The awkward thing about this site is that it wants two kinds of chemistry at once. A small greasy patch of leucine, alanine and tryptophan lies on helices whose other faces carry many aspartates and glutamates, with a few arginines mixed in. A binder has to bury nonpolar side chains in the patch and still satisfy the charges around it. The target is the competence protein TfoX from Thalassobaculum, possibly just one domain of it, and the binder is an antibody Fv. Nothing here has been tested at the bench: the structures and the effects on binding are all model predictions.

Target sequence: MARAPKTPPIPPDARAVLGRFETRGPVRSRPMFGGHGVWCDDRFVAIVFRGVLYLKVDGETRPLFEAAGCSPFRMSADRPSRLAFYTLPAGVNAGSDDLEPWLDRALDAAST

Starting binder, heavy chain then light chain: VH: EVQLVESGGGLVQPGGSLRLSCAASGYTFTTYFLHWVRQAPGKGLEWVGYNIPLGDITNYNEKFKGRFTISSDKSKNTAYLQMNSLRAEDTAVYYCSRFSLSSGEIYWGQGTLVTVSS VL: DIQMTQSPSSLSASVGDRVTITCRASQAISNRLAWYQQKPGKAPKLLIYSASKLKTGVPSRFSGSGSGTDFTLTISSLQPEDFATYYCQEGLKYKVTFGQGTKVEIK

Predicted starting complex, target first:
């Protein structure tokens, strides 16, 4: 007997990016908000929602994500989320040479 | 491979000005913080400030606000430290550095000496 | 701004000694602390990052511990090449503060 998960699995491309956090500490995930929450070194660094990876930001990193054209996480299309998370820049993925600073920023933002 | 090369140091009179350069190569210049750190002879390390070319965001040690300006030129992959109203206590080796405390990716230039003396 | 208080300012030790250097932050900085070794005329060399993670290529006699405000660098058995000045660095929110340094001298 199979039971369909209430939360879809993390997509392979998002999983590959999240795997790059492993060099910084243990990575784990669990269902939350109808998606996944992701922790690195016991810090909440990312969410995956409707197949999209979003990284944690704070007041110091948000301008960098905005300057790179990243999109904020929204629970609803008509309201801003109270959660401070943004997509990666377009074209930045697990194979990108400059992925590392975006992961660092998520971990830095989560270090409060 | 990542390389940082400082230049522009030299002898300058008190009250004078000097611009230091940090030529960066081997990485995507725009997406990383580039820090300036100085060390007076026989003294400890002192953070001056940073720039990140993405968004052109700059921050300073409060000690240097108003006298020092940090900037960058994306087209030349170069960061700058403009120092004005120089004093004898500004005599130091000036380093540029790219570092991440979360990943341990840390790179220093060789340093450039600034001497402020009459 | 965060103040970093490093102690001692200097110490004398013999080869084989266990050496302990401490840094205290004026407010909590999580694990955002690095330890550097510096020899005269050279740029600082990273030993430890994220408070306790040993940089690749650094001898295992170096270790870091602590979180929050109190941090320790330990050299378990001092070697001749370890006579140098050591600095801690915090960088919680990209602004940076260094400790004032600890000079480790041969006894």

Binder residues carry the prefix H: or L:, and target residues have none. Numbering simply runs along each chain as shown, so it won't match the usual antibody schemes.

In the starting model, H:Leu54 in CDR-H2 covers Leu64, Ala67, Ala68 and Trp102, helped by H:Phe33, H:Ile52 and H:Ile57 on Leu64. H:Tyr32 sits against Pro101. H:Ser100 and H:Ser102 in CDR-H3 hydrogen-bond to Asp104. On the light chain, L:Arg32 pairs with Asp108, L:Lys93 with Asp58, and L:Tyr94 lies over Glu60, Thr61 and Asp108. This is the initial running best.

The first variant combines H:p.Ser100Asn in CDR-H3, L:p.Arg32Ile in CDR-L1 and L:p.Leu92Gln in CDR-L3. Predicted affinity is far lower, so the start stands. H:Asn100 keeps the hydrogen bond to Asp104, and position L:92 has no steady contact either way. L:Arg32, though, had a salt bridge to Asp108 and hydrogen bonds to Ser111 and the backbone of Leu107, while L:Ile32 only grazes Arg43. An uncharged, nonpolar side chain can't replace those polar contacts, which probably contributes to the drop.

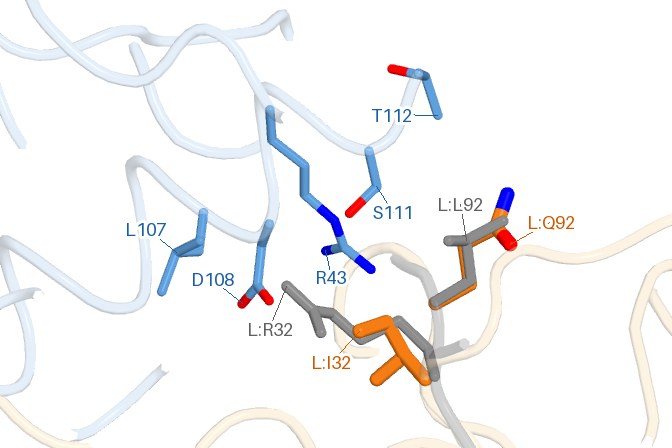
Close-up of L:p.Arg32Ile and L:p.Leu92Gln, old side chains gray and new ones orange, near target residues Arg43, Leu107, Asp108, Ser111 and Thr112 in blue. Dashes in these pictures mark polar contacts in a single prediction; the discussion ignores those that don't recur across predictions.

Next come H:p.Ser103His in CDR-H3 and L:p.Arg32Met at the same CDR-L1 position. Computed binding stays about level, and the running best is kept. L:Met32 also gives up the Asp108 salt bridge, keeping only packing on Ser111. Meanwhile H:His103 settles on Arg24 and Asp104, where serine made only slight contact, and L:Lys53 gains a salt bridge to Asp41. These new contacts may offset the lost one, so losing the arginine's charge need not be ruinous by itself.

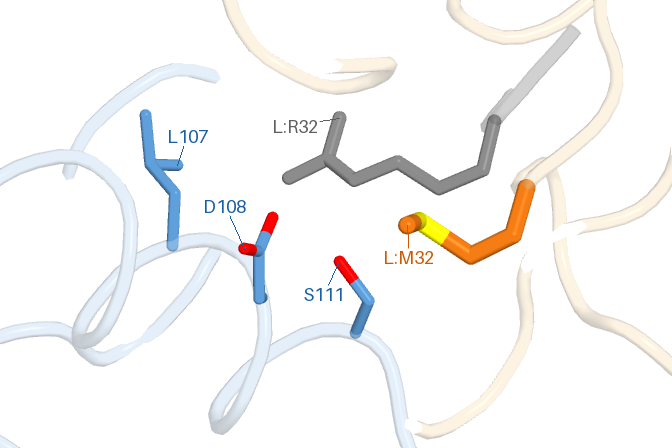
Close-up of L:p.Arg32Met with target residues Leu107, Asp108 and Ser111.

Now H:p.Ile57Lys in CDR-H2 is paired with H:p.Ser102Asn in CDR-H3. Predicted affinity is higher, and both changes are carried forward. H:Ile57 had been packing on Leu64; H:Lys57 turns to Glu60 instead, with a salt bridge and a hydrogen bond to its backbone. H:Asn102 packs on Arg24 and Leu107 and hydrogen-bonds to Asp108 and the backbone of Asp104, where serine had one bond to Asp104. A positive charge facing a glutamate and a longer polar side chain among polar neighbors both look favorable, but the pair can't be separated.

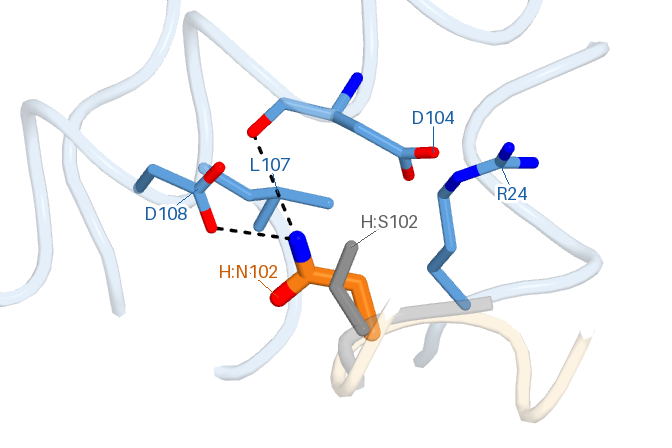
Close-up of H:p.Ser102Asn with target residues Arg24, Asp104, Leu107 and Asp108.

The following variant carries H:p.Tyr32Phe in CDR-H1, L:p.Asn31His in CDR-L1 and L:p.Tyr94Ser in CDR-L3. Computed binding goes down, and the running best stays. H:Phe32 still packs on Pro101 and adds Asp98, so that swap shows no obvious damage. L:His31 loses a hydrogen bond to Arg43. L:Ser94 loses everything the tyrosine had: packing on Glu60, Thr61 and Asp108, plus a hydrogen bond to Asp108. Serine is probably too small to fill that space.

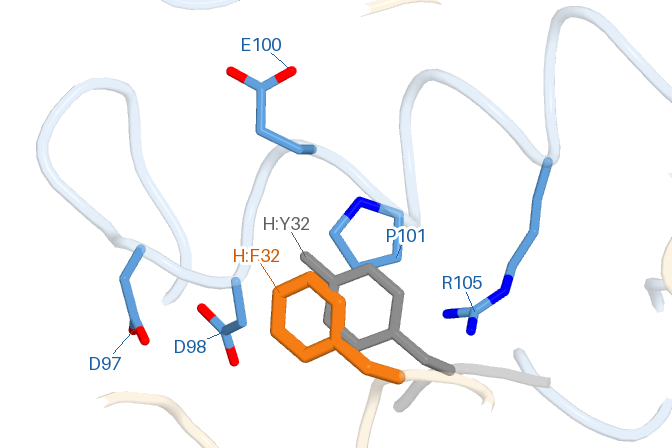
Close-up of H:p.Tyr32Phe with target residues Asp97, Asp98, Glu100, Pro101 and Arg105.

H:p.Ile52Leu in CDR-H2, L:p.Ser30His in CDR-L1 and L:p.Lys93Phe in CDR-L3 go in together. The set is expected to reduce affinity greatly and is dropped. The model doesn't settle on a trustworthy arrangement, so the new contacts can't be read. What was at stake is clearer: H:Ile52 packed on Leu64, and L:Lys93 held a salt bridge to Asp58. Phenylalanine has no charge to offer that aspartate, a plausible part of the loss.

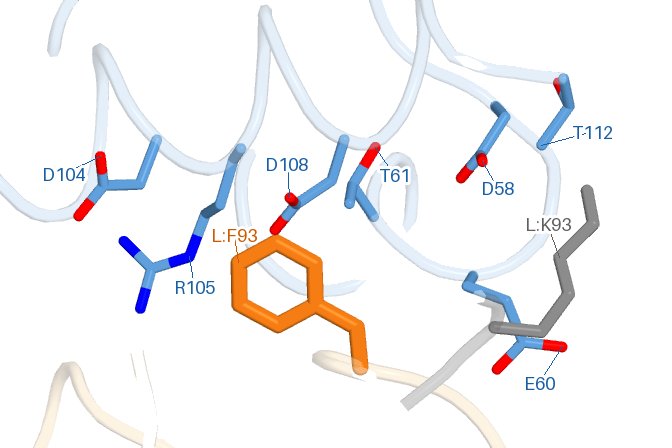
Close-up of L:p.Lys93Phe, laid onto the earlier design's pose, with target residues Asp58, Glu60, Thr61, Asp104, Arg105, Asp108 and Thr112.

Another variant has H:p.Tyr32Leu, H:p.Ser103Asp and L:p.Ser30Gln. Predicted affinity is much lower, and the running best doesn't move. On paper several contacts look fine: H:Leu32 still packs on Pro101, H:Asp103 forms a salt bridge with Arg24, and L:Gln30 hydrogen-bonds to the backbone of Ser111. But H:Asp103 also sits near Asp104, and like charges repel. Packing on the greasy patch thins too, as H:Phe33 leaves Leu64 and H:Leu54 leaves Ala68.

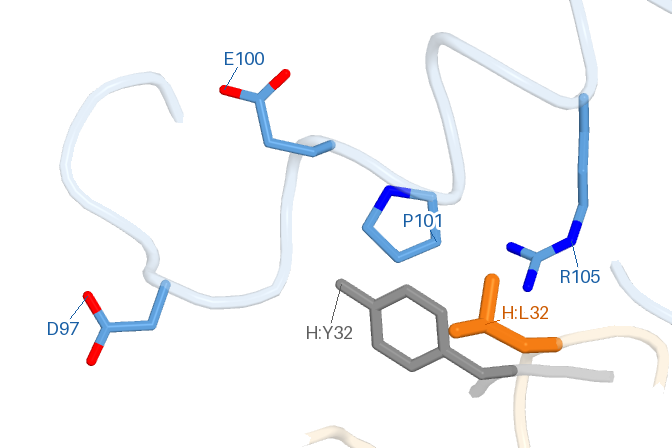
Close-up of H:p.Tyr32Leu with target residues Asp97, Glu100, Pro101 and Arg105.

H:p.Ile52Leu returns, this time with H:p.Leu54Met in CDR-H2 and H:p.Asn102Tyr in CDR-H3. Computed binding goes down sharply, so nothing is kept. H:Leu52 packs on Leu64 just as isoleucine did. H:Met54 holds Ala68 and Trp102 but lets go of Leu64 and Ala67. H:Tyr102 packs widely and keeps Asp108, yet loses the hydrogen bond to the Asp104 backbone. The thinner cover over the patch may matter, though the contacts don't fully account for so large a fall.

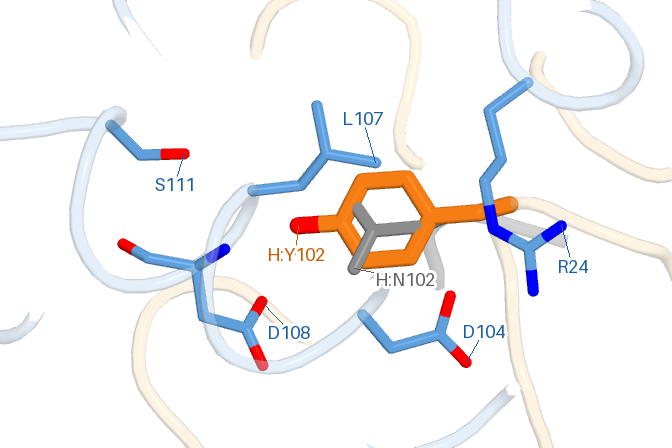
Close-up of H:p.Asn102Tyr with target residues Arg24, Asp104, Leu107, Asp108 and Ser111.

The next set is H:p.Tyr32Ser, H:p.Ser103Trp and L:p.Leu92Val. It is expected to reduce affinity by a wide margin, and the running best remains. Again no dependable pose emerges. Before the changes, H:Tyr32 packed on Pro101, H:Ser103 lightly touched Arg24 and Asp104, and L:Leu92 packed on Thr112. Serine is a poor stand-in for an aromatic ring against proline, and tryptophan is far bulkier than the serine it replaces; either could be involved.

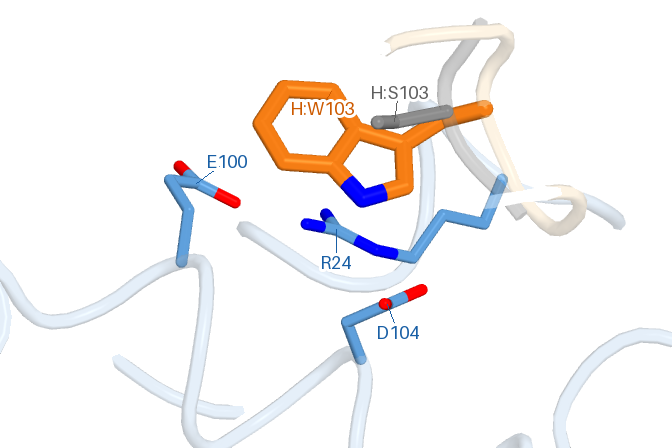
Close-up of H:p.Ser103Trp with target residues Arg24, Glu100 and Asp104.

H:p.Phe33Ser in CDR-H1, H:p.Ser103Asp and L:p.Lys93Tyr follow. Predicted affinity falls far below that of the running best, which is retained. The model can't place this variant confidently either. H:Phe33 had packed on Leu64 and L:Lys93 had paired with Asp58. Small, polar serine suits a leucine badly, and tyrosine brings no positive charge, so losses at both ends of the site are likely.

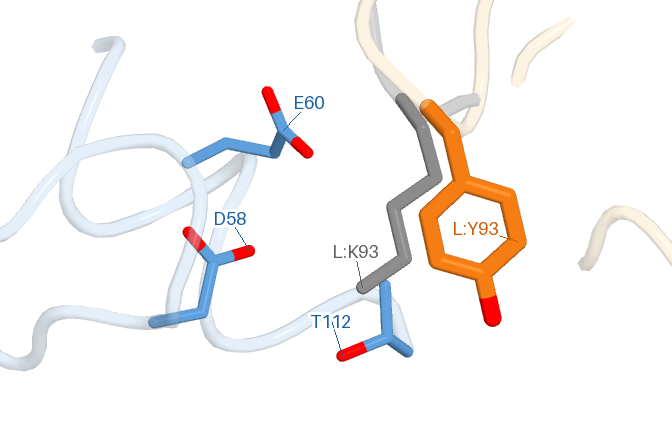
Close-up of L:p.Lys93Tyr, laid onto the earlier design's pose, with target residues Asp58, Glu60 and Thr112.

H:p.Tyr50Arg in CDR-H2 is tried with L:p.Asn31His and L:p.Lys93Arg. Computed binding is essentially unchanged, and the running best is kept. L:Arg93 preserves the salt bridge to Asp58 and adds packing on Thr112, as expected when one positive side chain replaces another. Against that, L:His31 loses Arg43 and L:Tyr94 loses its contacts with Thr61 and Asp108. H:Arg50 finds no steady partner, where tyrosine had only brushed Glu60.

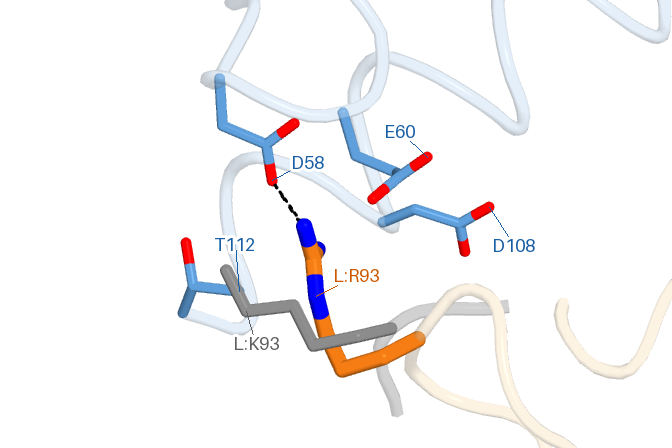
Close-up of L:p.Lys93Arg with target residues Asp58, Glu60, Asp108 and Thr112.

Two CDR-H2 changes come next, H:p.Leu54His and H:p.Lys57Tyr. Predicted affinity is much lower, and neither is adopted. H:His54 reaches Ala67 and Ala68 but not Leu64 or Trp102, and H:Tyr57 makes no steady contact where lysine had gripped Glu60. A more polar ring in the greasy patch and a missing positive charge beside a glutamate both fit the result, though their shares are unknown.

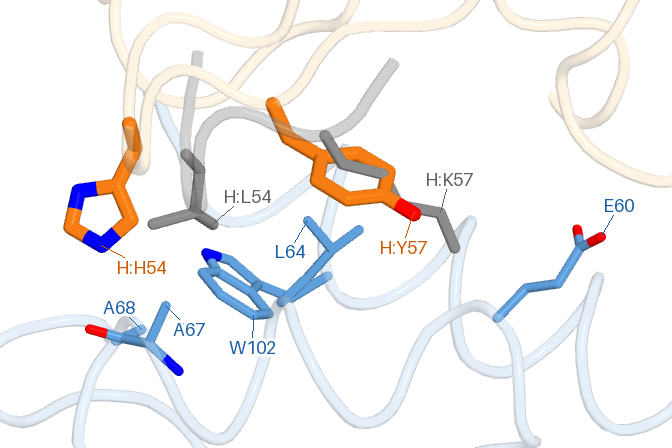
Close-up of H:p.Leu54His and H:p.Lys57Tyr with target residues Glu60, Leu64, Ala67, Ala68 and Trp102.

In CDR-H1, H:p.Thr31Trp is combined with H:p.Tyr32Ile. The pair is expected to lower affinity heavily, and the running best stands. No reliable pose is available. H:Thr31 had used its backbone to hydrogen-bond to Arg105, and H:Tyr32 had packed on Pro101. Tryptophan is much larger than threonine and may not fit, but without a pose that is only a guess.

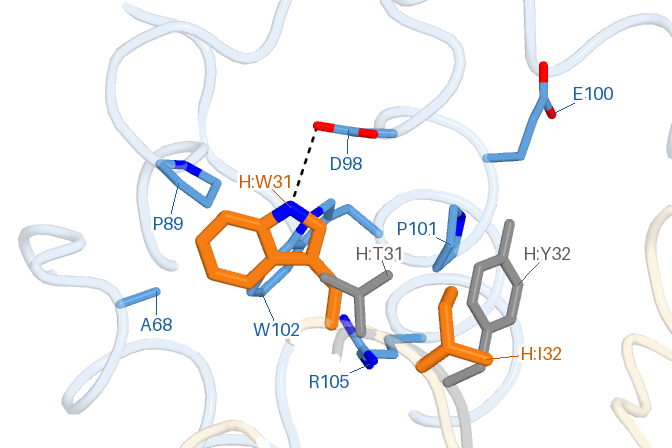
Close-up of H:p.Thr31Trp and H:p.Tyr32Ile with target residues Ala68, Pro89, Asp98, Glu100, Pro101, Trp102 and Arg105.

The next variant joins H:p.Thr28Tyr in CDR-H1, H:p.Tyr50His and L:p.Asn31Tyr. Computed binding drops a long way, and all three are left behind. H:Tyr28 actually gains packing on Asp97 and Asp98. H:His50 loses a faint contact with Glu60, and L:Tyr31 only skims Arg43, where asparagine had a hydrogen bond. That lost polar contact may contribute, but the listed contacts don't explain a fall this large.

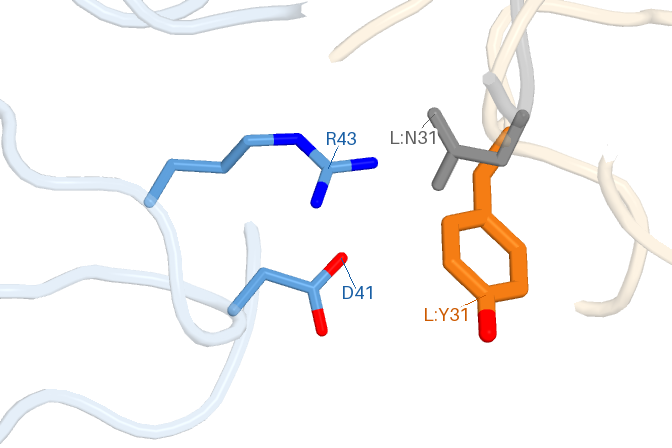
Close-up of L:p.Asn31Tyr with target residues Asp41 and Arg43.

H:p.Leu54Phe and L:p.Tyr94Asp are tested together. Predicted affinity is again far lower, and the running best holds. The pose can't be trusted, so only the old contacts are informative: H:Leu54 across the greasy patch, and L:Tyr94 on Glu60, Thr61 and Asp108. Putting an aspartate beside Glu60 and Asp108 invites charge repulsion, a likely part of the problem.

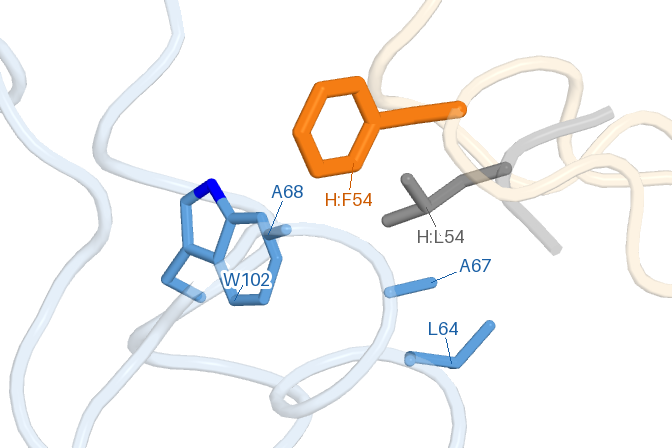
Close-up of H:p.Leu54Phe with target residues Leu64, Ala67, Ala68 and Trp102.

A light-chain set follows: L:p.Ser30Asn, L:p.Asn31Tyr and L:p.Lys93Leu. Computed binding goes down by a large amount, so the running best is unchanged. L:Asn30 grazes Ser111, L:Tyr31 loses Arg43, and L:Leu93 has no steady contact where lysine paired with Asp58. L:Tyr94 also comes away from Asp108. Leucine can't answer an aspartate's charge, which probably accounts for some of this.

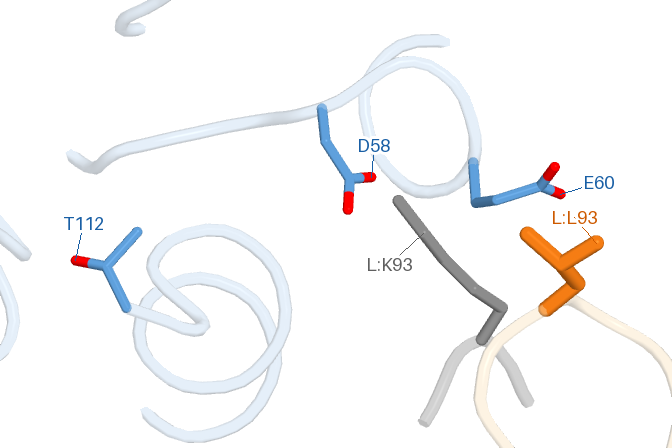
Close-up of L:p.Lys93Leu with target residues Asp58, Glu60 and Thr112.

H:p.Thr31Leu and H:p.Phe33Tyr in CDR-H1 are combined with L:p.Gly91His in CDR-L3. Predicted affinity is higher, and all three changes join the running best. H:Leu31 packs on Asp98, Pro101 and Trp102, while its backbone keeps the hydrogen bond to Arg105. A nonpolar side chain suits that proline and tryptophan, the likeliest source of gain. H:Tyr33 touches Thr61 and Leu64 more lightly than phenylalanine packed on Leu64, and L:His91 has no steady contact, so neither has a visible benefit of its own.

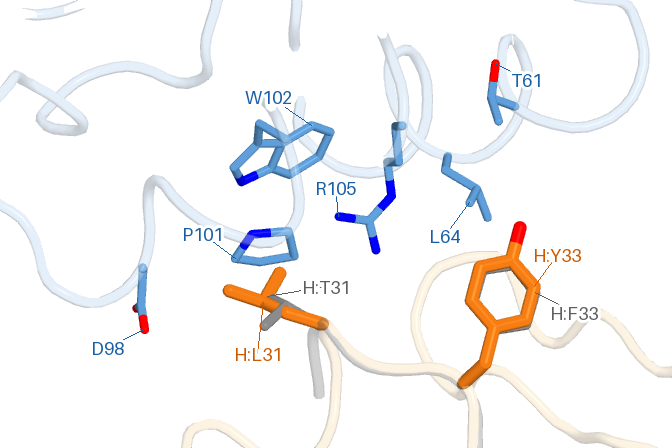
Close-up of H:p.Thr31Leu and H:p.Phe33Tyr with target residues Thr61, Leu64, Asp98, Pro101, Trp102 and Arg105.

On this updated background, H:p.Ile52Phe is paired with H:p.Lys57Tyr. Computed binding falls steeply, and the running best is retained. The new rings do find partners: H:Phe52 packs on Leu64 and Arg105, H:Tyr57 on Pro63 and Leu64. The Glu60 salt bridge is gone, however, H:Leu54 loses Leu64 and Trp102, and H:Leu31 loses Pro101. Extra aromatic contact apparently doesn't repay the lost charge pair and disturbed packing.

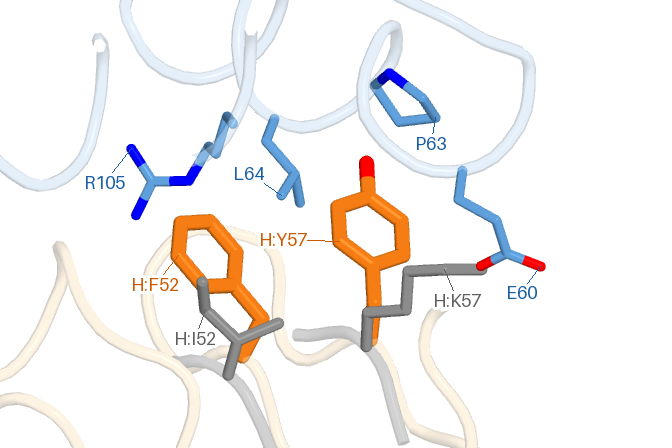
Close-up of H:p.Lys57Tyr and H:p.Ile52Phe with target residues Glu60, Pro63, Leu64 and Arg105.

The overall best therefore carries H:p.Thr31Leu, H:p.Phe33Tyr, H:p.Ile57Lys, H:p.Ser102Asn and L:p.Gly91His, and its predicted affinity is far higher than the starting design's.

Final binder, heavy chain then light chain: VH: EVQLVESGGGLVQPGGSLRLSCAASGYTFTLYYLHWVRQAPGKGLEWVGYNIPLGDKTNYNEKFKGRFTISSDKSKNTAYLQMNSLRAEDTAVYYCSRFSLNSGEIYWGQGTLVTVSS VL: DIQMTQSPSSLSASVGDRVTITCRASQAISNRLAWYQQKPGKAPKLLIYSASKLKTGVPSRFSGSGSGTDFTLTISSLQPEDFATYYCQEHLKYKVTFGQGTKVEIK

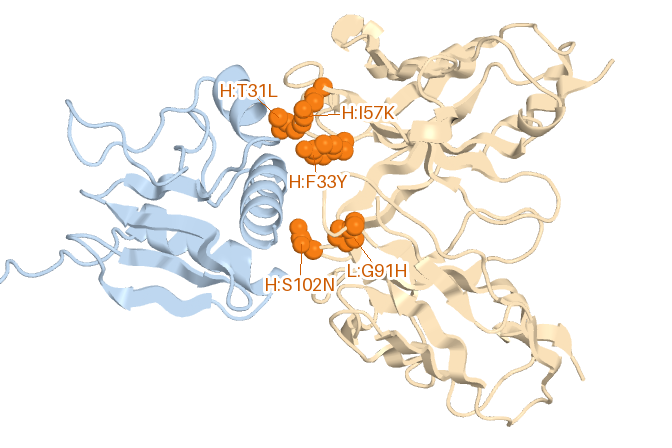
The whole final complex, target pale blue and binder pale orange, with the side chains that differ from the start shown as orange spheres.

So what does this target want? The predictions favor a nonpolar core from the heavy chain. Keep leucine at H:54 over Leu64, Ala67, Ala68 and Trp102; histidine, methionine and phenylalanine all appear in much weaker variants, always with other changes. Keep isoleucine at H:52, with the same caveat. Leucine at H:31 suits Pro101 and Trp102, and tyrosine remains the safest choice at H:32.

Around that core, match the acids with positive charge. Lysine at H:57 faces Glu60, and both tyrosine replacements came with large predicted losses. At L:93, arginine holds level with lysine in its set, while phenylalanine, tyrosine and leucine all sit in much weaker ones. Arginine at L:32 pairs with Asp108, but methionine was tolerated alongside another change, so that charge looks useful rather than essential.

For polar contacts, asparagine at H:102 serves Asp104 and Asp108, asparagine at L:31 reaches Arg43, and L:94 wants tyrosine's size and its hydrogen bond. Avoid aspartate at H:103 near Asp104 or at L:94 near Glu60 and Asp108, and be wary of swapping a charge partner for an aromatic ring. Most of these changes were tested in groups, so treat each preference as a strong hint, and test it singly before relying on it.